# Mutating a minibinder against YadV

The target is the probable fimbrial chaperone YadV from Escherichia coli.

Target sequence: DIVISGTRVIYKSDQKSVNVRLENKGNNPLLVQSWLDTGDDNAEPGSITVPFTATPPVSRIDAKRGQTIKLMYTASTSLPKDRESVFWFNVLEVPPKPDAEKVANQSLLQLAFRTRIKLFYRPDGLKGNPSEAPLALKWFWSGSEGKASLRVTNPTPYYVSFSSGDLEASGKRYPIDVKMIAPFSDEVMKVNGLNGKANSAKVHFYAINDFGGAIEGNARL

Starting binder sequence: DEEEFKEKLKEAFEELEEEYPGIDDEFDLKAYEKIMLYIYLNQRSIGSWLVKPGKKKYLIKSKEVF

Modelled complex:
Amino acid sequence: DIVISGTRVIYKSDQKSVNVRLENKGNNPLLVQSWLDTGDDNAEPGSITVPFTATPPVSRIDAKRGQTIKLMYTASTSLPKDRESVFWFNVLEVPPKPDAEKVANQSLLQLAFRTRIKLFYRPDGLKGNPSEAPLALKWFWSGSEGKASLRVTNPTPYYVSFSSGDLEASGKRYPIDVKMIAPFSDEVMKVNGLNGKANSAKVHFYAINDFGGAIEGNARL
Amino acid sequence: DEEEFKEKLKEAFEELEEEYPGIDDEFDLKAYEKIMLYIYLNQRSIGSWLVKPGKKKYLIKSKEVF
């Protein structure tokens, strides 16, 4: 089982490369492939270009050993200098061939695991800092009759990711279907179990910092 | 494109075989190539898929961290 050293990668524009550590915590050697993608499920595969490389792209990682993956921005695509860009770092692990005795006595089903974590490309000189971005969000009521939703505006140059959120109204808490919010963008988030606007409502959320830790925040509607 | 992806993957396997002699006895590199090609062509990020690169079946489990 491969463990990645963190839950996201922060790639600052002044860095020539960033290292990501992979550790094989399992009892068997693994064949491991690393790559990046743009996260666009609707894009045609052949049209996707990523201005990063991951080295080595394929490696054998012995049981209880690790491998460092070097990520390098190639500048093959121009990225905005006034805001973060997001990409995803992928790791696919595949087990060795099964033992001949095992094959003879069992069905031939092998497990392969793919783990994706976010990579944020962060230009120099962005206003504010990423830890303050979740607290700068603006929360508004939105939505159609019978279904409560929130429109959330991110006025910062940073992506804001969430682990959870809820809305408290009239002594009850309603889960929010949180979404990552791009820089200078809005997102609409469903409030589960609530049929319309409520008076004196309070949003309570946990955003995610550069290190995978929590940033707690609140907002009144 | 697909052909460039296949070529780069084969080059990576050649380097891997040079660094780890006998790795093709330990791992089914042909199955691995087909799994990676499937992922490249389908671009699916979350969920489970069954891929059959020959007689063996692989259940690919993909997860995304927040």

Every structure and binding effect described here is predicted by computation, not measured.

## Mutant 1: V65->I

Problem: The template, meaning the best design so far, is initially the starting binder. Its loop residue V65 touches target T7 and I117 and pairs backbones with R116. What is the predicted binding verdict on V65->I?

Solution: Indifferent: no real change. Isoleucine keeps these contacts and also reaches target T115, but valine apparently supplies enough nonpolar surface already. V65 stays.

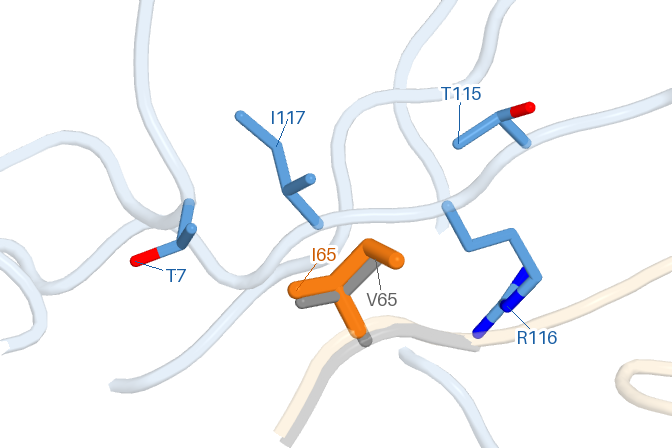
V65->I beside target T7, T115, R116 and I117, with the old side chain gray, the new one orange and target residues blue. In every panel, a dashed line is a polar contact in that particular model; the text counts only contacts that most of the models share.

## Mutant 2: F27->W

Problem: The binder's loop residue F27 nestles among target P29, L30, L31, R60, P95 and P96. In which direction does F27->W push modelled binding?

Solution: Nowhere; it stays put. Tryptophan keeps those neighbors and hydrogen-bonds to the backbone of target V94 and P95. Nearby, binder I23 and D28 lose contact with target R60 and K97 respectively, which may offset the gain. F27 stays.

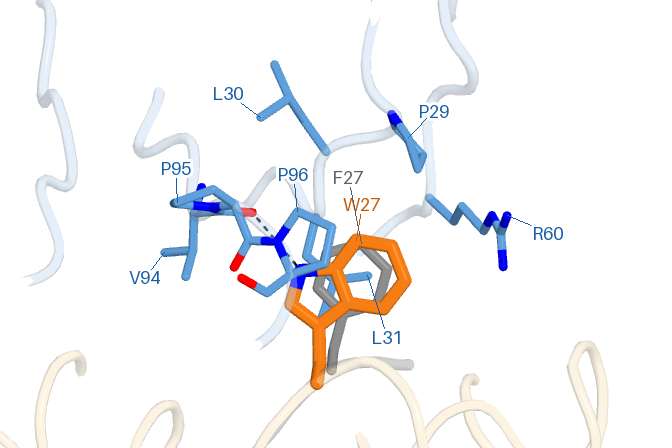
F27->W among target P29, L30, L31, R60 and V94 to P96.

## Mutant 3: A12->M

Problem: A12, in the binder's first helix, only grazes target P57 and V58. Would one expect the A12->M mutant to bind less well than the template?

Solution: No, comparable binding is expected. Methionine rests against both residues and extends to target Q33, but the cost of ordering its flexible side chain may cancel the benefit. The template keeps alanine.

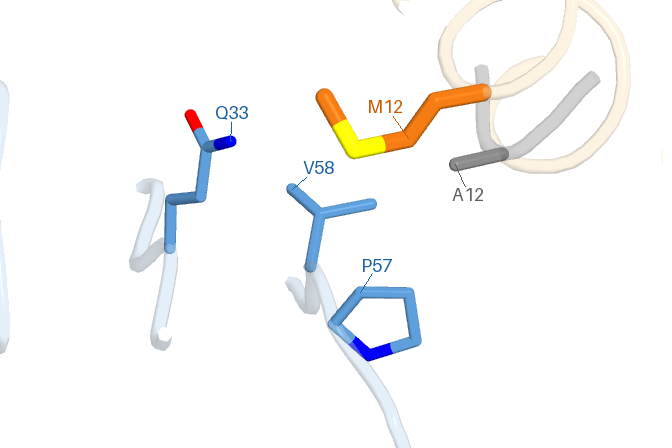
A12->M near target Q33, P57 and V58.

## Mutant 4: F66->N

Problem: The binder's C-terminal F66 lies against target S163 and I208, and its backbone hydrogen-bonds to R8. Is F66->N predicted to hurt binding?

Solution: No, it is predicted to help. Asparagine retains the bond to R8 and gives up the other contacts, so the contacts alone do not explain the gain. A small polar side chain may suit the chain end better than a bulky ring. F66->N enters the template.

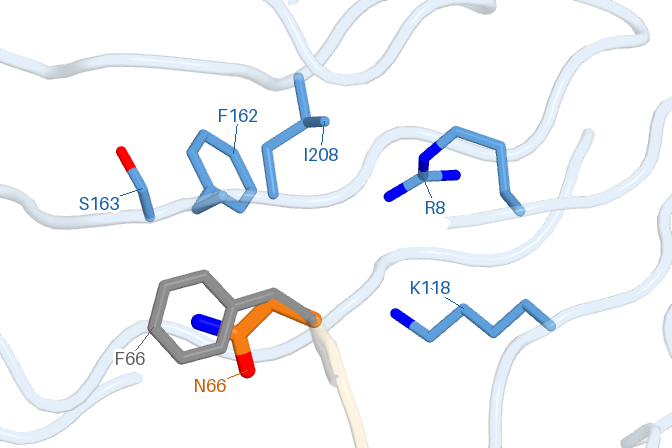
F66->N with target R8, K118, F162, S163 and I208.

## Mutant 5: E64->Q

Problem: E64, in the binder's second strand, sits against target W88 and R116, with a hydrogen bond to the former and a salt bridge to the latter. What does E64->Q do to computed affinity?

Solution: Nothing meaningful; it holds steady. Glutamine keeps the bond to W88 and replaces the salt bridge with a hydrogen bond to R116, suggesting that the charge is dispensable here. E64 remains.

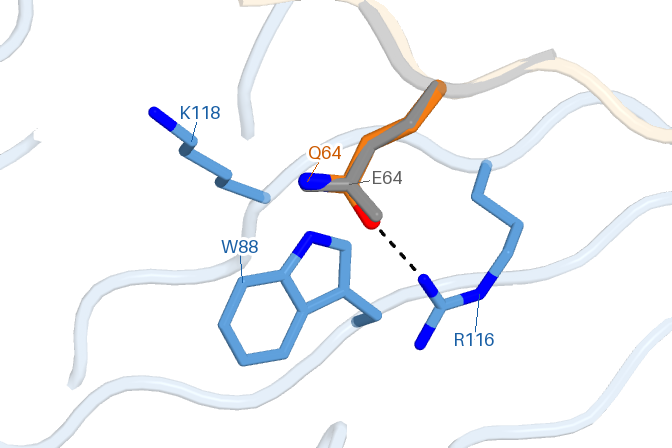
E64->Q alongside target W88, R116 and K118.

## Mutant 6: K56->V

Problem: K56, in the same binder strand, makes only glancing contact with target P98 and Q106. Could you advise whether K56->V weakens or strengthens the predicted grip?

Solution: It strengthens it. Valine settles against target P98 and Q110, and neighboring binder K57 gains a backbone hydrogen bond with target L108. A beta-branched residue favors an extended backbone, so valine plausibly helps the strand pair further along the target while offering proline a nonpolar partner. K56->V is carried forward.

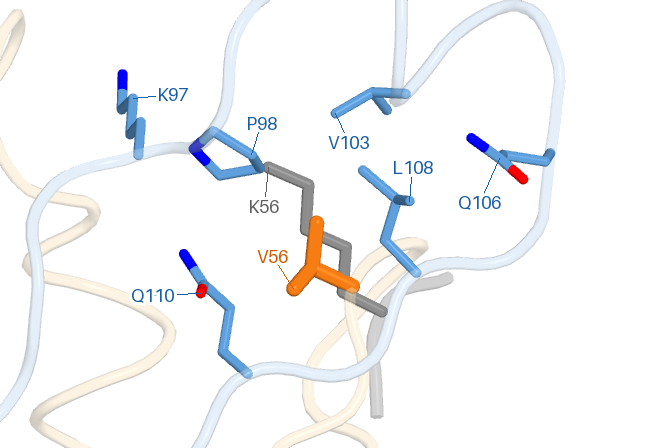
K56->V among target K97, P98, V103, Q106, L108 and Q110.

## Mutant 7: K61->I

Problem: The binder's strand residue K61 pairs backbones with target A112 and R114 and leans on F113. What is the computed binding verdict on K61->I?

Solution: Indifferent, with no real change. Isoleucine reproduces the same contacts. Backbone pairing is available to either residue, and lysine's hydrocarbon stem probably covers F113 adequately. The template keeps K61.

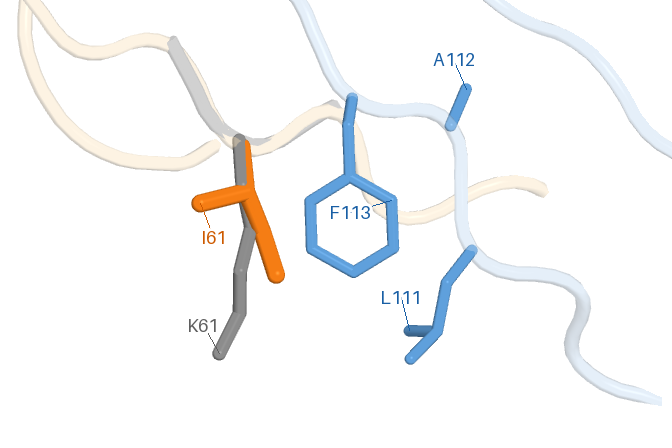
K61->I next to target L111, A112 and F113.

## Mutant 8: K57->L

Problem: The binder's strand residue K57 forms backbone hydrogen bonds with target L108 and Q110. Which way does K57->L push predicted binding?

Solution: Neither way. Leucine preserves the pairing and adds contact with target L109, while binder Y20 and Y32 lose hydrogen bonds to the target. Lysine's charge seems unnecessary, but the new contact brings no net benefit. K57 stays.

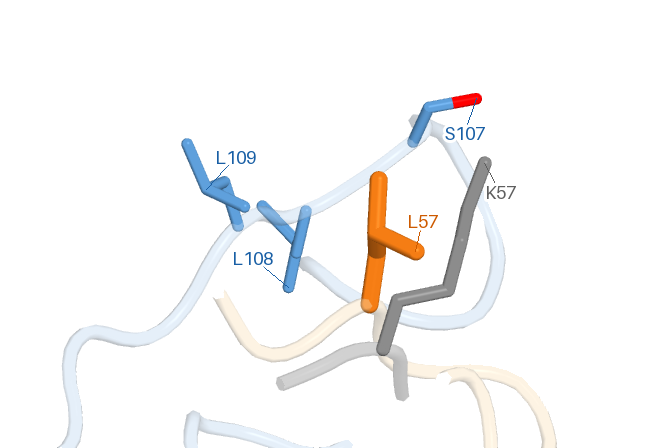
K57->L beside target S107, L108 and L109.

## Mutant 9: K57->A

Problem: Binder K57 still pairs with the backbone of target L108 and Q110. Would one expect the K57->A mutant to bind less well than the template?

Solution: Yes, weaker binding is expected. The backbone bonds survive, so the local contacts do not explain the loss. Since leucine is tolerated, the position may need a longer side chain to shelter the pairing, or alanine may support the strand shape less well. The mutation is dropped.

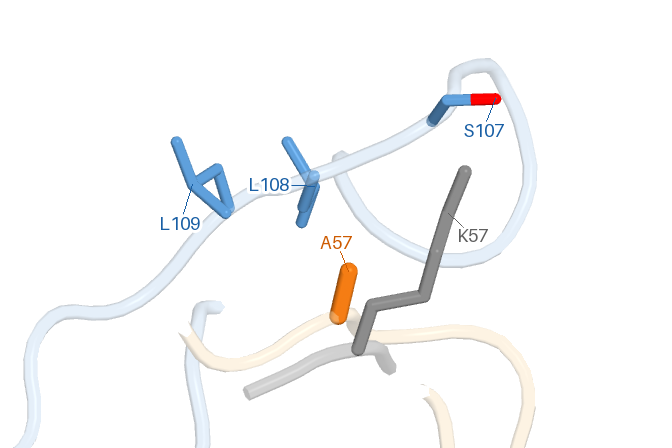
K57->A beside target S107, L108 and L109.

## Mutant 10: Y40->W

Problem: Y40, in the binder's second helix, rests on target P45 and hydrogen-bonds to its backbone. Does Y40->W hurt modelled binding?

Solution: Yes, it does. Tryptophan still touches P45 but loses the hydrogen bond. Tyrosine's hydroxyl probably reaches a backbone carbonyl that the differently placed indole nitrogen cannot. Y40 is retained.

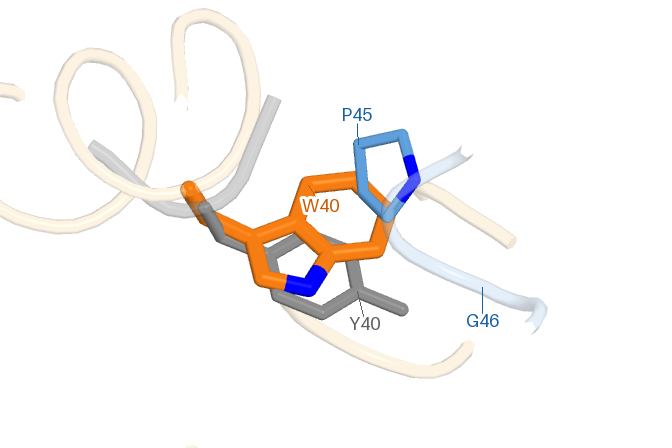
Y40->W near target P45 and G46.

## Mutant 11: Y32->V

Problem: Y32, also in the binder's second helix, contacts target L31, Q33, L92 and V94 and hydrogen-bonds to the backbone of Q33. What does Y32->V do to predicted affinity?

Solution: It raises it. Valine keeps L31, Q33 and V94 as neighbors but loses L92 and the hydrogen bond. No new contact accounts for the improvement; a compact nonpolar side chain may let the helix sit more comfortably on this largely hydrophobic patch. Y32->V joins the template.

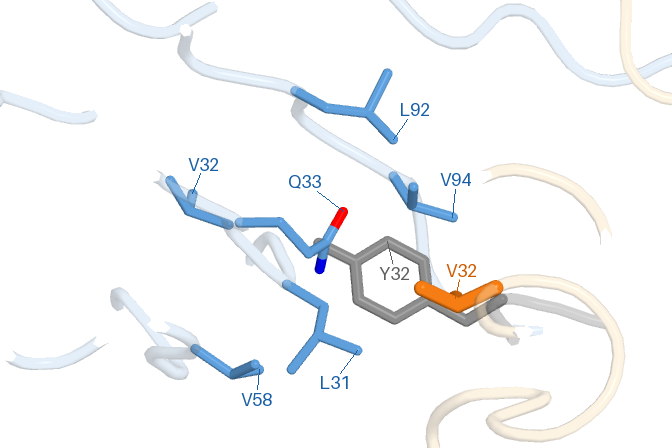
Binder Y32->V among target L31, V32, Q33, V58, L92 and V94.

## Mutant 12: R44->N

Problem: The backbone of binder loop residue R44 hydrogen-bonds to target R114. Could you say whether R44->N weakens or strengthens the computed grip?

Solution: It weakens it, even though asparagine touches and hydrogen-bonds to target G39, D41 and R116. The bond to R114 disappears, binder Q43 and S45 let go of target D41, and S45 no longer rests on target R116. The new interactions may therefore displace a better loop arrangement. R44 stays.

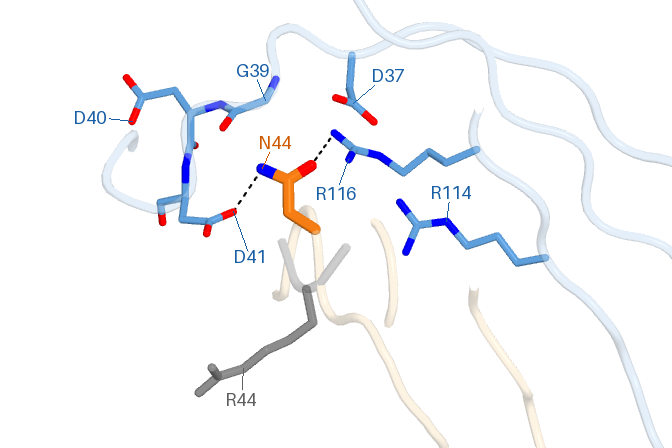
R44->N with target D37, G39, D40, D41, R114 and R116.

## Mutant 13: Y20->E

Problem: The binder's loop residue Y20 lies against target R60. What is the modelled binding verdict on Y20->E?

Solution: Indifferent: essentially no change. Glutamate also touches R60 but forms no salt bridge, which may be why the complementary charge brings no advantage. The template keeps Y20.

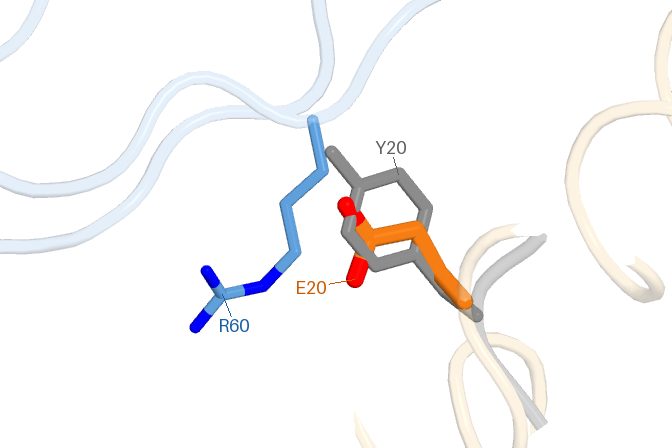
Y20->E next to target R60.

## Mutant 14: L59->F

Problem: The binder's strand residue L59 touches target L111 and pairs backbones with Q110 and A112. In which direction does L59->F push predicted binding?

Solution: It stays put. Phenylalanine preserves these interactions and also reaches target L109. Either hydrophobic side chain appears sufficient for this stretch of the target, and L59 remains.

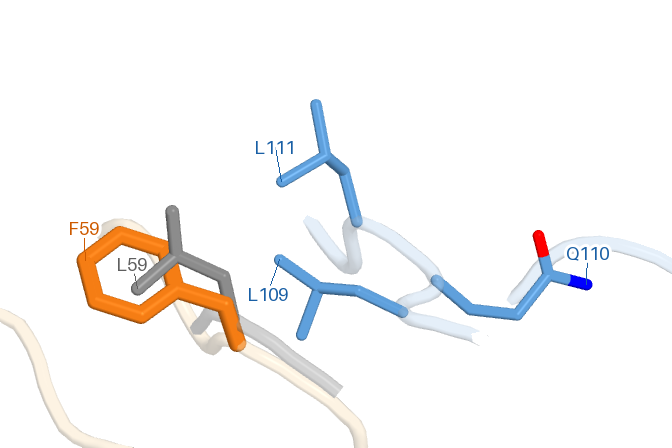
L59->F alongside target L109, Q110 and L111.

## What the target wants from a binder

The best design is mutant 11, which carries Y32->V/K56->V/F66->N. It is predicted to bind far better than the starting binder, and its interface is modelled with confidence.

Final binder sequence: DEEEFKEKLKEAFEELEEEYPGIDDEFDLKAVEKIMLYIYLNQRSIGSWLVKPGKVKYLIKSKEVN

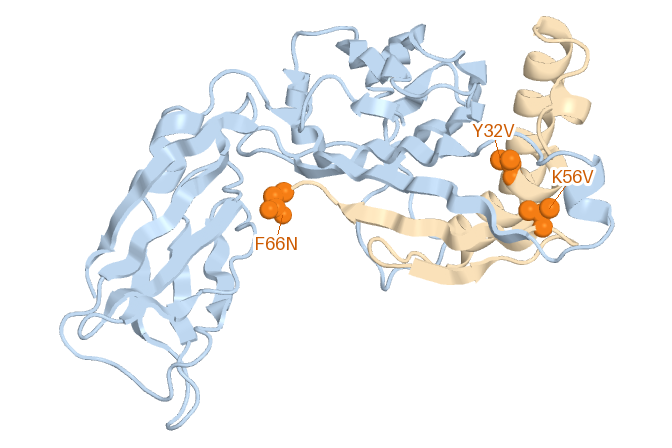
The final complex, with the target pale blue, the binder pale orange and the side chains that differ from the start as orange spheres.

The predictions favor a binder whose residues 57 to 65 pair backbones with target L108 to R116. Along this stretch, they prefer valine to lysine at binder position 56 and a side chain longer than alanine at 57. Leucine or phenylalanine serves at 59, lysine or isoleucine at 61, a hydrogen-bonding glutamate or glutamine at 64, and valine or isoleucine at 65. At the terminus, polar asparagine fares better than phenylalanine.

Elsewhere, the modelled interface rests on an aromatic residue at binder position 27, among the target's prolines and leucines, and a compact nonpolar one at 32, against target L31 and V94. The predictions also favor keeping binder Y40 bonded to target P45, and R44 in the loop beside target D41 and R114.

The mutations predicted to be worth avoiding are K57->A, Y40->W and R44->N. Extra bulk at binder positions 12, 27, 59 and 65 adds local contacts without improving computed binding, so fit appears to matter more than how much a side chain touches.